Shaping a nanobody against a DUF5678 protein

The surface our nanobody covers belongs to a DUF5678 domain-containing protein from Reichenbachiellaceae. It brings together strands, helices and the loops beside them, and it mixes hydrophobic side chains with charged ones.

Here is the target: MGELLDKQHRFYLQHEQKLVEKYKGQFIVIHDEKVAESFGSERDAYIYCVKHFPMGTFLIRKVLAKSSPA

And here is the starting nanobody: EVQLLESGGGEVQPGGSLRLSCAASGFTGSLPAMSWYRQAPGKQREWVSTISPSGNTYYAESVKGRFTISRDNAKNTLYLQMSSLRAEDTAVYYCATSDPGVYIGDADSYDYWGQGTLVTVKP

Predicted structure:
Amino acid sequence: MGELLDKQHRFYLQHEQKLVEKYKGQFIVIHDEKVAESFGSERDAYIYCVKHFPMGTFLIRKVLAKSSPA
Amino acid sequence: EVQLLESGGGEVQPGGSLRLSCAASGFTGSLPAMSWYRQAPGKQREWVSTISPSGNTYYAESVKGRFTISRDNAKNTLYLQMSSLRAEDTAVYYCATSDPGVYIGDADSYDYWGQGTLVTVKP
């Protein structure tokens, strides 16, 4: 179970380039190692999450532009 | 590197108040979400409160109405104002943060943790 709690953050980092291409500027909900939904605001993402998932099982991220490589 | 340092813990009587501080350094760019967690002896680490990058605040039911999270962006300092303290609030309190993209996460989403500050509510 502890390993499962780390998976949403790891999922984002592993797929970051593709997620930035698709969702840049949006809020995405990551649950069960996949993007469950995307939203234009933090509030809408949070409302969705508490309606559908237990606290502590989801990650809400704003998808930011990656920094250019040096 | 992001570094977090908690302070303000101590002994207090039931019904008393304390304000915890978490001094943060090493942030680059936008301010990230910041959270308070606590761990009582023999228990799992428990989420207490989160302030998101946009300033929205969230609380565990066990502390709602008694604790207030806030942040001073100019000082990069996170606060937890605790009031109406009870024996069950006795714990080591930790602040935590991650990269600026994390808005609301579970405990595993936070990459940086402080060393903790002990709060003891005496009978």

Numbering runs sequentially along each chain, without an antibody scheme. Nothing here is measured: the structures are predicted, and each outcome comes from comparing how the modelled interfaces score. Every variant mutates the running best nanobody, and its mutations carry forward only if it takes over that role.

We begin with S52→Q + S109→Y, in CDR2 and CDR3. The starting design has no reliable placement on the target, so neither serine has contacts we can trust. The variant scores below the start. It is not reliably placed either, which leaves us without a structural explanation.

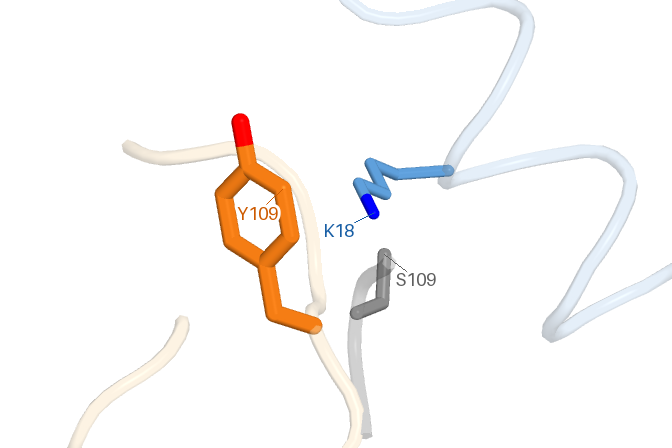
S109→Y with target K18, the old binder laid onto the new pose, shows the old side chain in gray, the new in orange and the target in blue. The close-ups each come from a single predicted structure, whose polar contacts are dashed; the description keeps to bonds found in a majority of the models.

Still from the start, with no trustworthy contacts to consult, take N56→S + D108→G, in CDR2 and CDR3. This scores above the start and becomes the running best. A clear pose appears: S56 hydrogen-bonds to target E42, and G108 grazes target L5, D6 and H9. Removing a negative charge near D6 may help, although the two mutations are not tested separately.

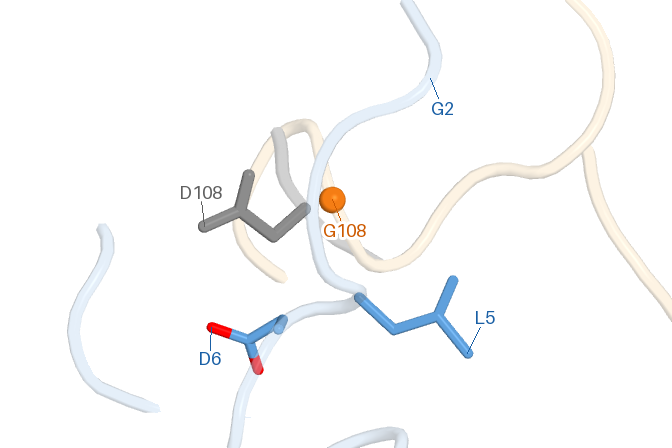
D108→G is shown with target G2, L5 and D6.

Next is I104→M + G105→Y in CDR3. I104 rests against target Y46 and I60 and forms a backbone-to-backbone hydrogen bond with I60, while G105 brushes target F58 and L59. The pair scores far below the running best. The pose becomes uncertain, perhaps because a tyrosine is hard to fit beside the paired backbones.

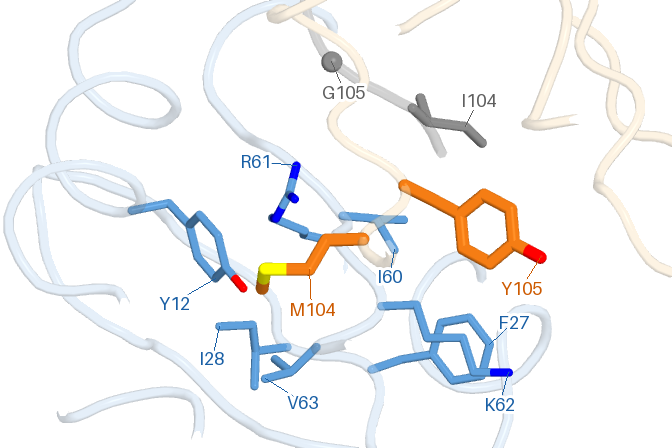
I104→M + G105→Y is laid onto the earlier pose, near target F27, I60, R61 and K62.

In T28→M + V102→Y, the CDR1 threonine has no consistent target partner, and the CDR3 valine lightly meets target H9, L59, I60 and R61. The score falls far below the running best, and no dependable pose remains. A large ring at 102 could crowd the target strand, though the methionine may also contribute.

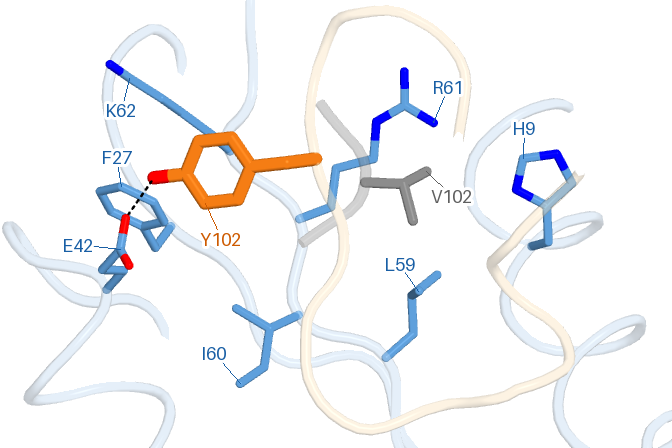
V102→Y appears among target residues including H9, L59, I60 and R61.

Now consider P100→D + D106→L, both in CDR3. P100 just reaches target L64, while D106 lies against target G56 and the similarly charged D6. This variant scores far below the running best, with no settled placement. Any relief from removing the charge at 106 may be outweighed by losing a polar group there or a loop-stiffening proline at 100.

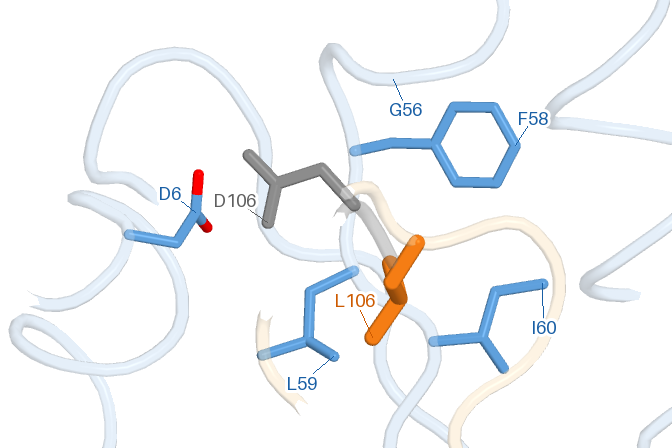
D106→L is laid onto the earlier pose, with target D6, G56 and F58.

With S52→R + Y103→M, we change a serine that hydrogen-bonds to target E42 and a CDR3 tyrosine that nestles against target F27, E42, I60 and K62, pairing backbones with I60. The result scores far below the running best. Its pose is unresolved. Arginine may be too long for the serine's spot, and methionine may poorly replace a broad ring.

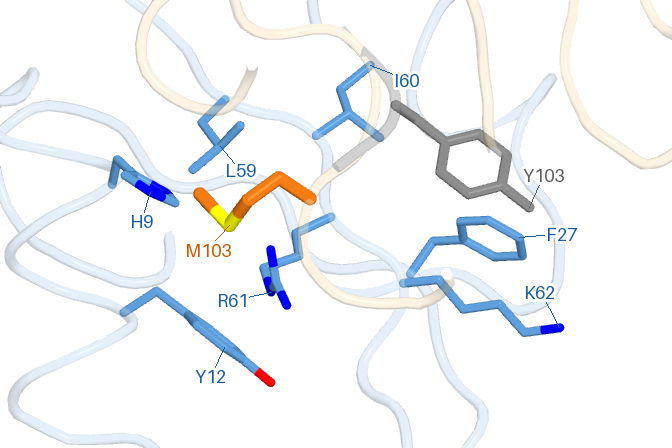
Y103→M is laid onto the earlier pose, near target F27, I60 and K62.

Y58→T + D111→F changes a CDR2 tyrosine that lies across target E42, R43 and Y46, hydrogen-bonding to E42, and a CDR3 aspartate that skims target H9. It scores far below the running best and cannot be placed with confidence. Threonine probably cannot span that helix face, but we cannot separate this from the change at 111.

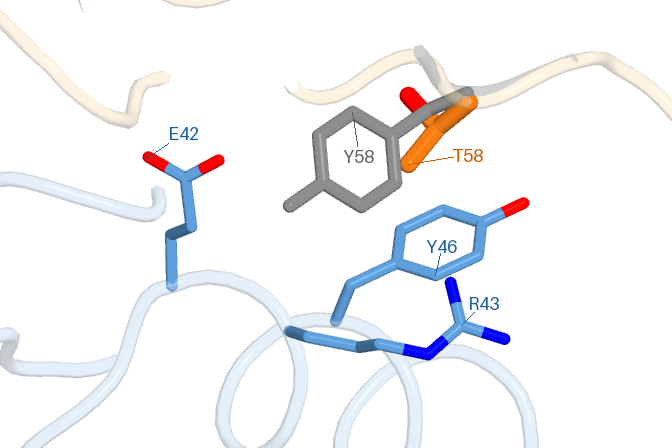
Y58→T is laid onto the earlier pose, with target E42, R43 and Y46.

Then comes S56→N + I104→F. S56 hydrogen-bonds to target E42, and I104 sits against target Y46 and I60. The variant scores above the running best and replaces it. N56, the starting residue again, keeps the bond and also presses against E42. F104 keeps the isoleucine's contacts, including the backbone bond, and adds target F58. The ring may fill this hydrophobic patch better, even though binder Y58 loses its packing against E42 and binder Y59 loses a backbone hydrogen bond to Y46.

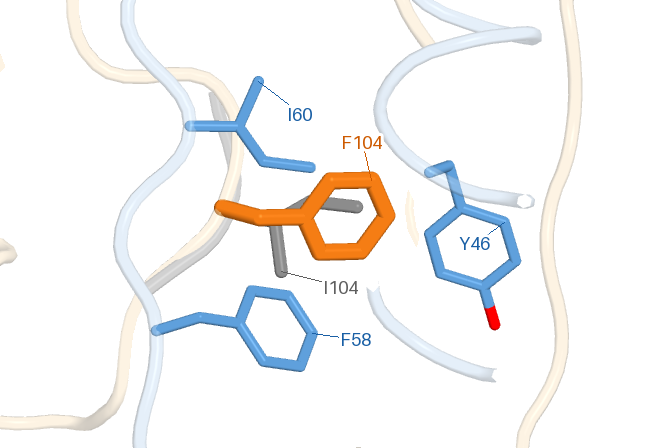
I104→F is shown with target Y46, F58 and I60.

Y103→R changes only the tyrosine that contacts target F27, E42, I60 and K62. On its own, it scores far below the running best, and the pose is no longer clear. This site likely prefers an aromatic ring: arginine could attract E42, but it also brings positive charge toward K62 and two hydrophobic residues.

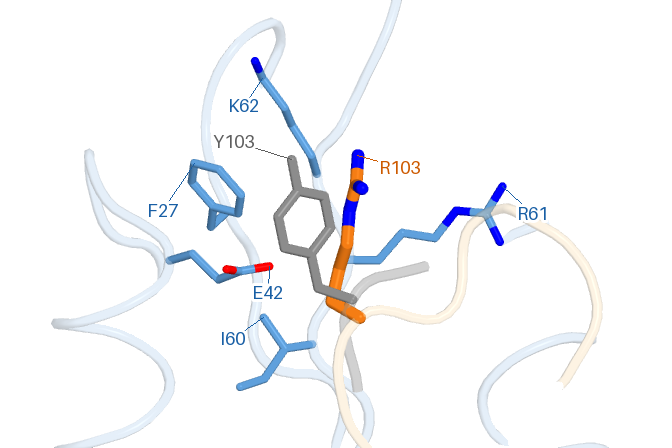
Y103→R appears with target F27, E42, I60, R61 and K62.

Staying in CDR3, we have G101→L + S109→T. G101 forms a backbone-to-backbone hydrogen bond with target K62, and S109 grazes target H9 and L59. Together the mutations score far below the running best, leaving no reliable pose. Glycine may permit a backbone shape that leucine resists, though the threonine could matter too.

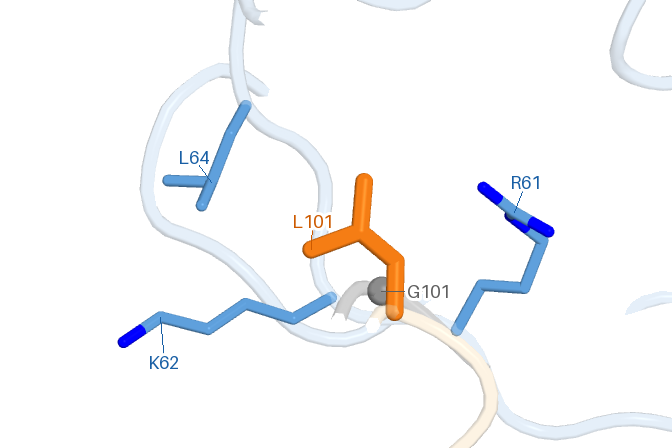
G101→L is shown with target R61, K62 and L64.

What about Y58→F + P100→I? At this stage Y58 leans on target Y46, and P100 makes glancing contact with target L64. The variant scores far below the running best, and its placement is uncertain. Those contacts do not explain so large a drop, although the earlier variant replacing P100 also fares poorly.

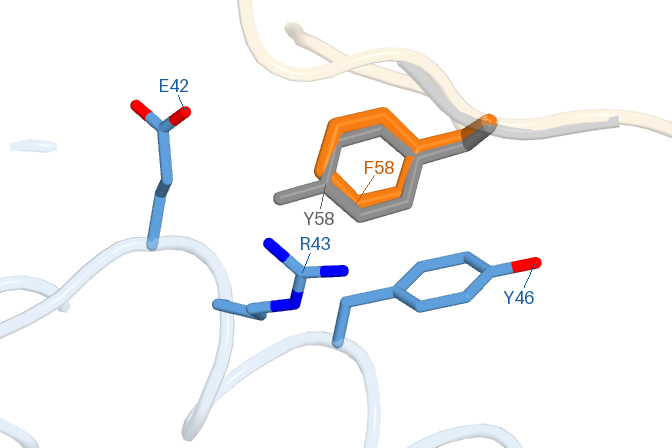
Y58→F is laid onto the earlier pose, with target E42, R43 and Y46.

In G105→Q + D106→H, the glycine brushes target F58 and L59, and the aspartate rests on target L5 and G56. This pair scores far below the running best, despite a defined pose. Q105 meets target L5 and L59 and hydrogen-bonds to H9, while H106 lies against target M55 and G56. Other contacts form too, but binder Y103 stops packing against target I60. The additions may come at the expense of the central fit.

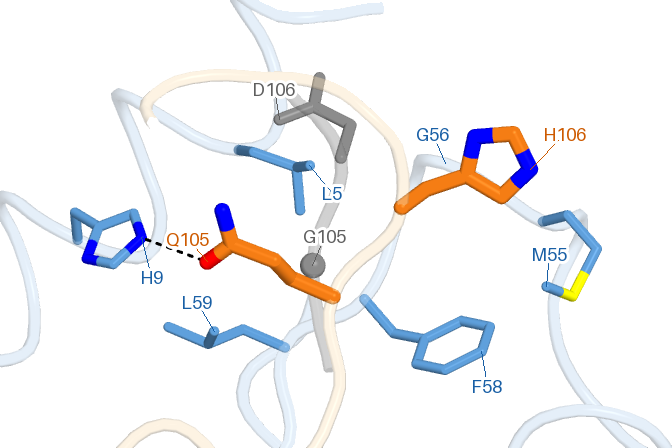
G105→Q + D106→H is shown with target L5, H9, M55, G56, F58 and L59.

Y58→R + G108→H changes the tyrosine leaning on target Y46, along with a glycine that now has no regular target contact. Here the score is far below the running best, with no convincing pose. Arginine near target R43 could be unfavorable, or the loop may need glycine's flexibility at 108.

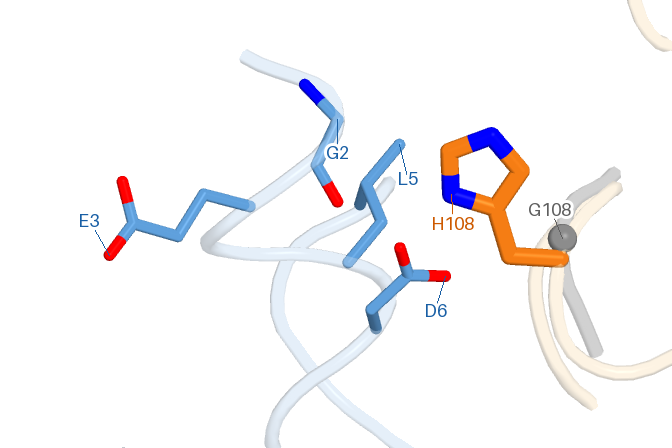
G108→H appears with target G2, E3, L5 and D6.

Next, G105→F + S109→F replaces two small residues that skim target L59, with G105 also near target F58 and S109 near target H9. It scores far below the running best and loses its clear placement. There may be too little room for two rings here.

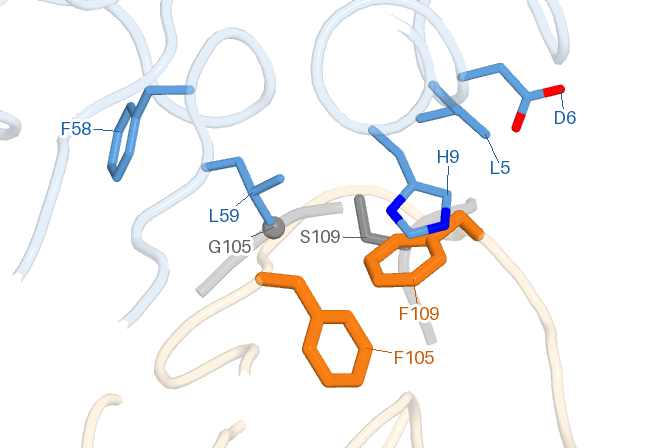
G105→F + S109→F is shown with target L5, D6, H9, F58 and L59.

D106→N changes just the aspartate resting on target L5 and G56. It scores above the running best and is carried forward. N106 sits against target D6 and G56, hydrogen-bonding to D6 and to the backbone of G56. Asparagine keeps aspartate's size but trades its charge for a hydrogen-bond donor, which probably suits the acidic D6.

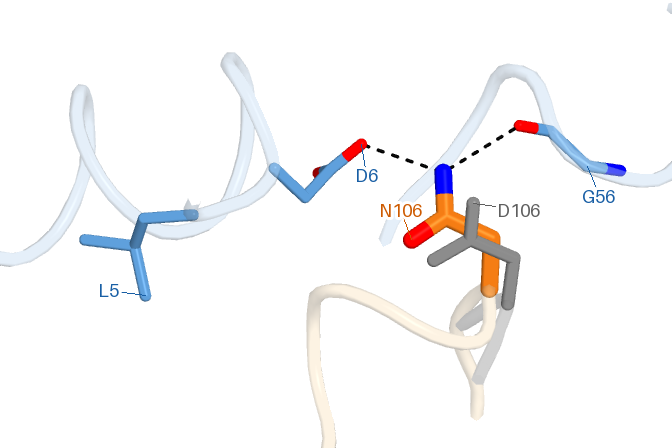
D106→N appears with target L5, D6 and G56.

Now take N56→R + V102→L. N56 hydrogen-bonds to target E42 and R43, while V102 lightly meets target H9, L59, I60 and R61. Scoring above the running best, this variant takes its place. R56 lies along E42 and R43, despite sharing the latter's charge, and L102 only grazes the strand. Binder S109 settles against target H9, while framework residue W47 loses target M55. The contacts do not tell us which mutation helps.

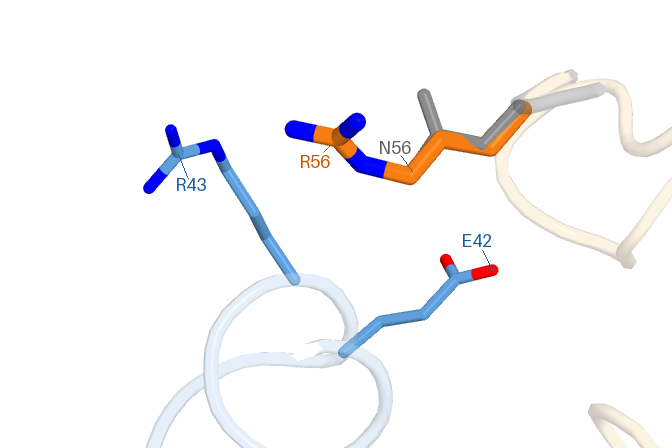
N56→R is shown with target E42 and R43.

R56→Q + S109→I changes that arginine along target E42 and R43, plus the serine against target H9 and L59. The pair scores far below the running best. Q56 retains only E42, I109 adds target D6, and binder L102 presses closer to target H9, L59 and R61. The extra packing may not repay losing a positive charge near E42 or putting a hydrophobic group beside D6.

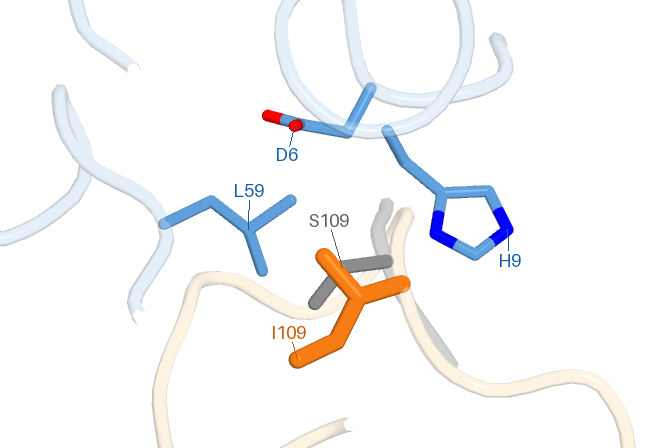
S109→I appears with target D6, H9 and L59.

In L102→I + Y103→T, the leucine skims target L59, I60 and R61, and the tyrosine nestles against target F27, E42, I60 and K62. This scores far below the running best. I102 sits more firmly against L59 and R61. T103 keeps the backbone pairing and hydrogen-bonds to the K62 backbone, but loses the packing against F27 and K62. Once again, the missing ring is the likely cost.

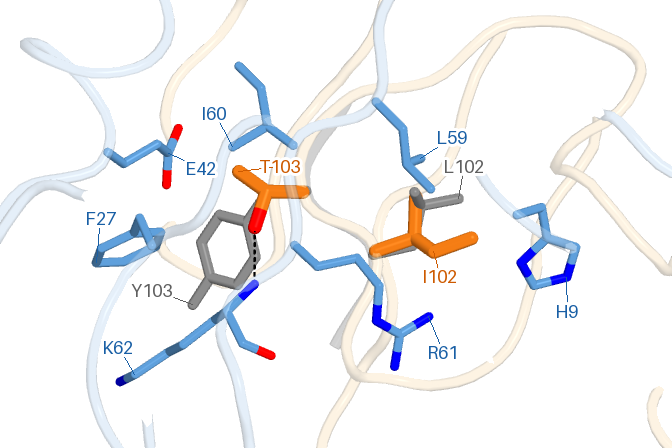
L102→I + Y103→T is shown with target F27, E42, L59, I60, R61 and K62.

With S54→G + A107→P, we change a CDR2 serine that hydrogen-bonds to target E42 and a CDR3 alanine with no consistent partner. The variant scores above the running best and replaces it. Neither new residue makes lasting target contact. However, binder R56 now forms a salt bridge with E42, and binder W47 meets target Y46 and M55, while F104 loses target M55 and F58. The benefit may be indirect, through the shape of either loop.

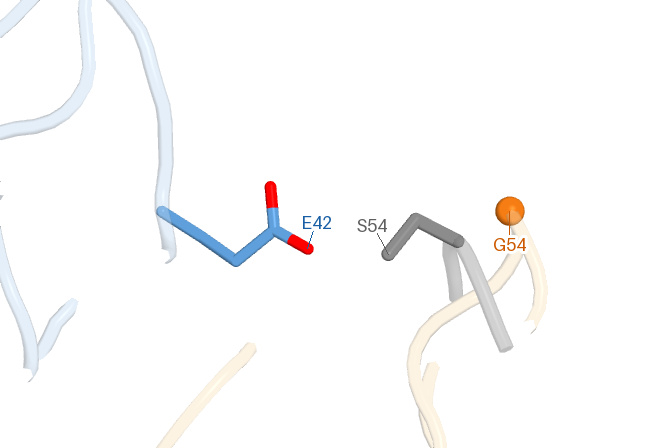
S54→G appears with target E42.

That variant is the overall best. It carries S54→G + N56→R + V102→L + I104→F + D106→N + A107→P + D108→G, scores far above the start, and has a confidently predicted interface.

Here is its sequence: EVQLLESGGGEVQPGGSLRLSCAASGFTGSLPAMSWYRQAPGKQREWVSTISPGGRTYYAESVKGRFTISRDNAKNTLYLQMSSLRAEDTAVYYCATSDPGLYFGNPGSYDYWGQGTLVTVKP

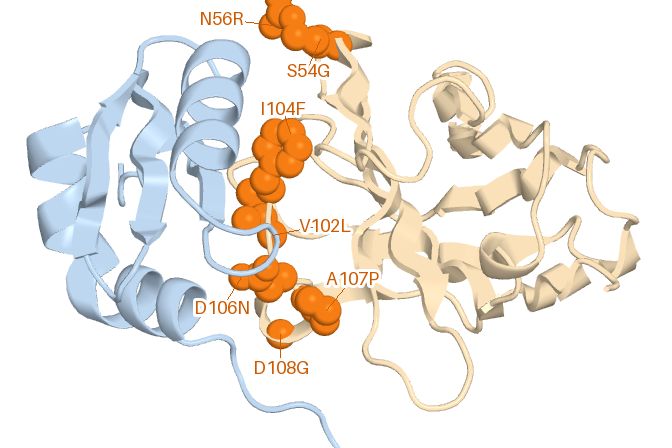
The final complex shows the target in pale blue and the binder in pale orange, with side chains that differ from the start as orange spheres.

So what does this target want? The predictions favor a CDR3 that pairs backbones with the target strand, binder G101 with target K62 and binder Y103 and F104 with target I60. They favor tyrosine at 103, a hydrophobic side chain such as phenylalanine at 104, and asparagine at 106 beside target D6. Binder D99 adds a salt bridge to target R61. On the helix, binder S52, R56 and Y58 surround target E42 with hydrogen-bond donors and a positive charge, while binder W47 and Y58 cover target Y46.

The predictions argue against losing the ring at 103 or keeping an acid at 106. Less certainly, since those mutations come in pairs, they also disfavor replacing binder S52, Y58 or P100, or adding bulk at 101, 105, 108 and 109, where the best-scoring design keeps glycine or serine.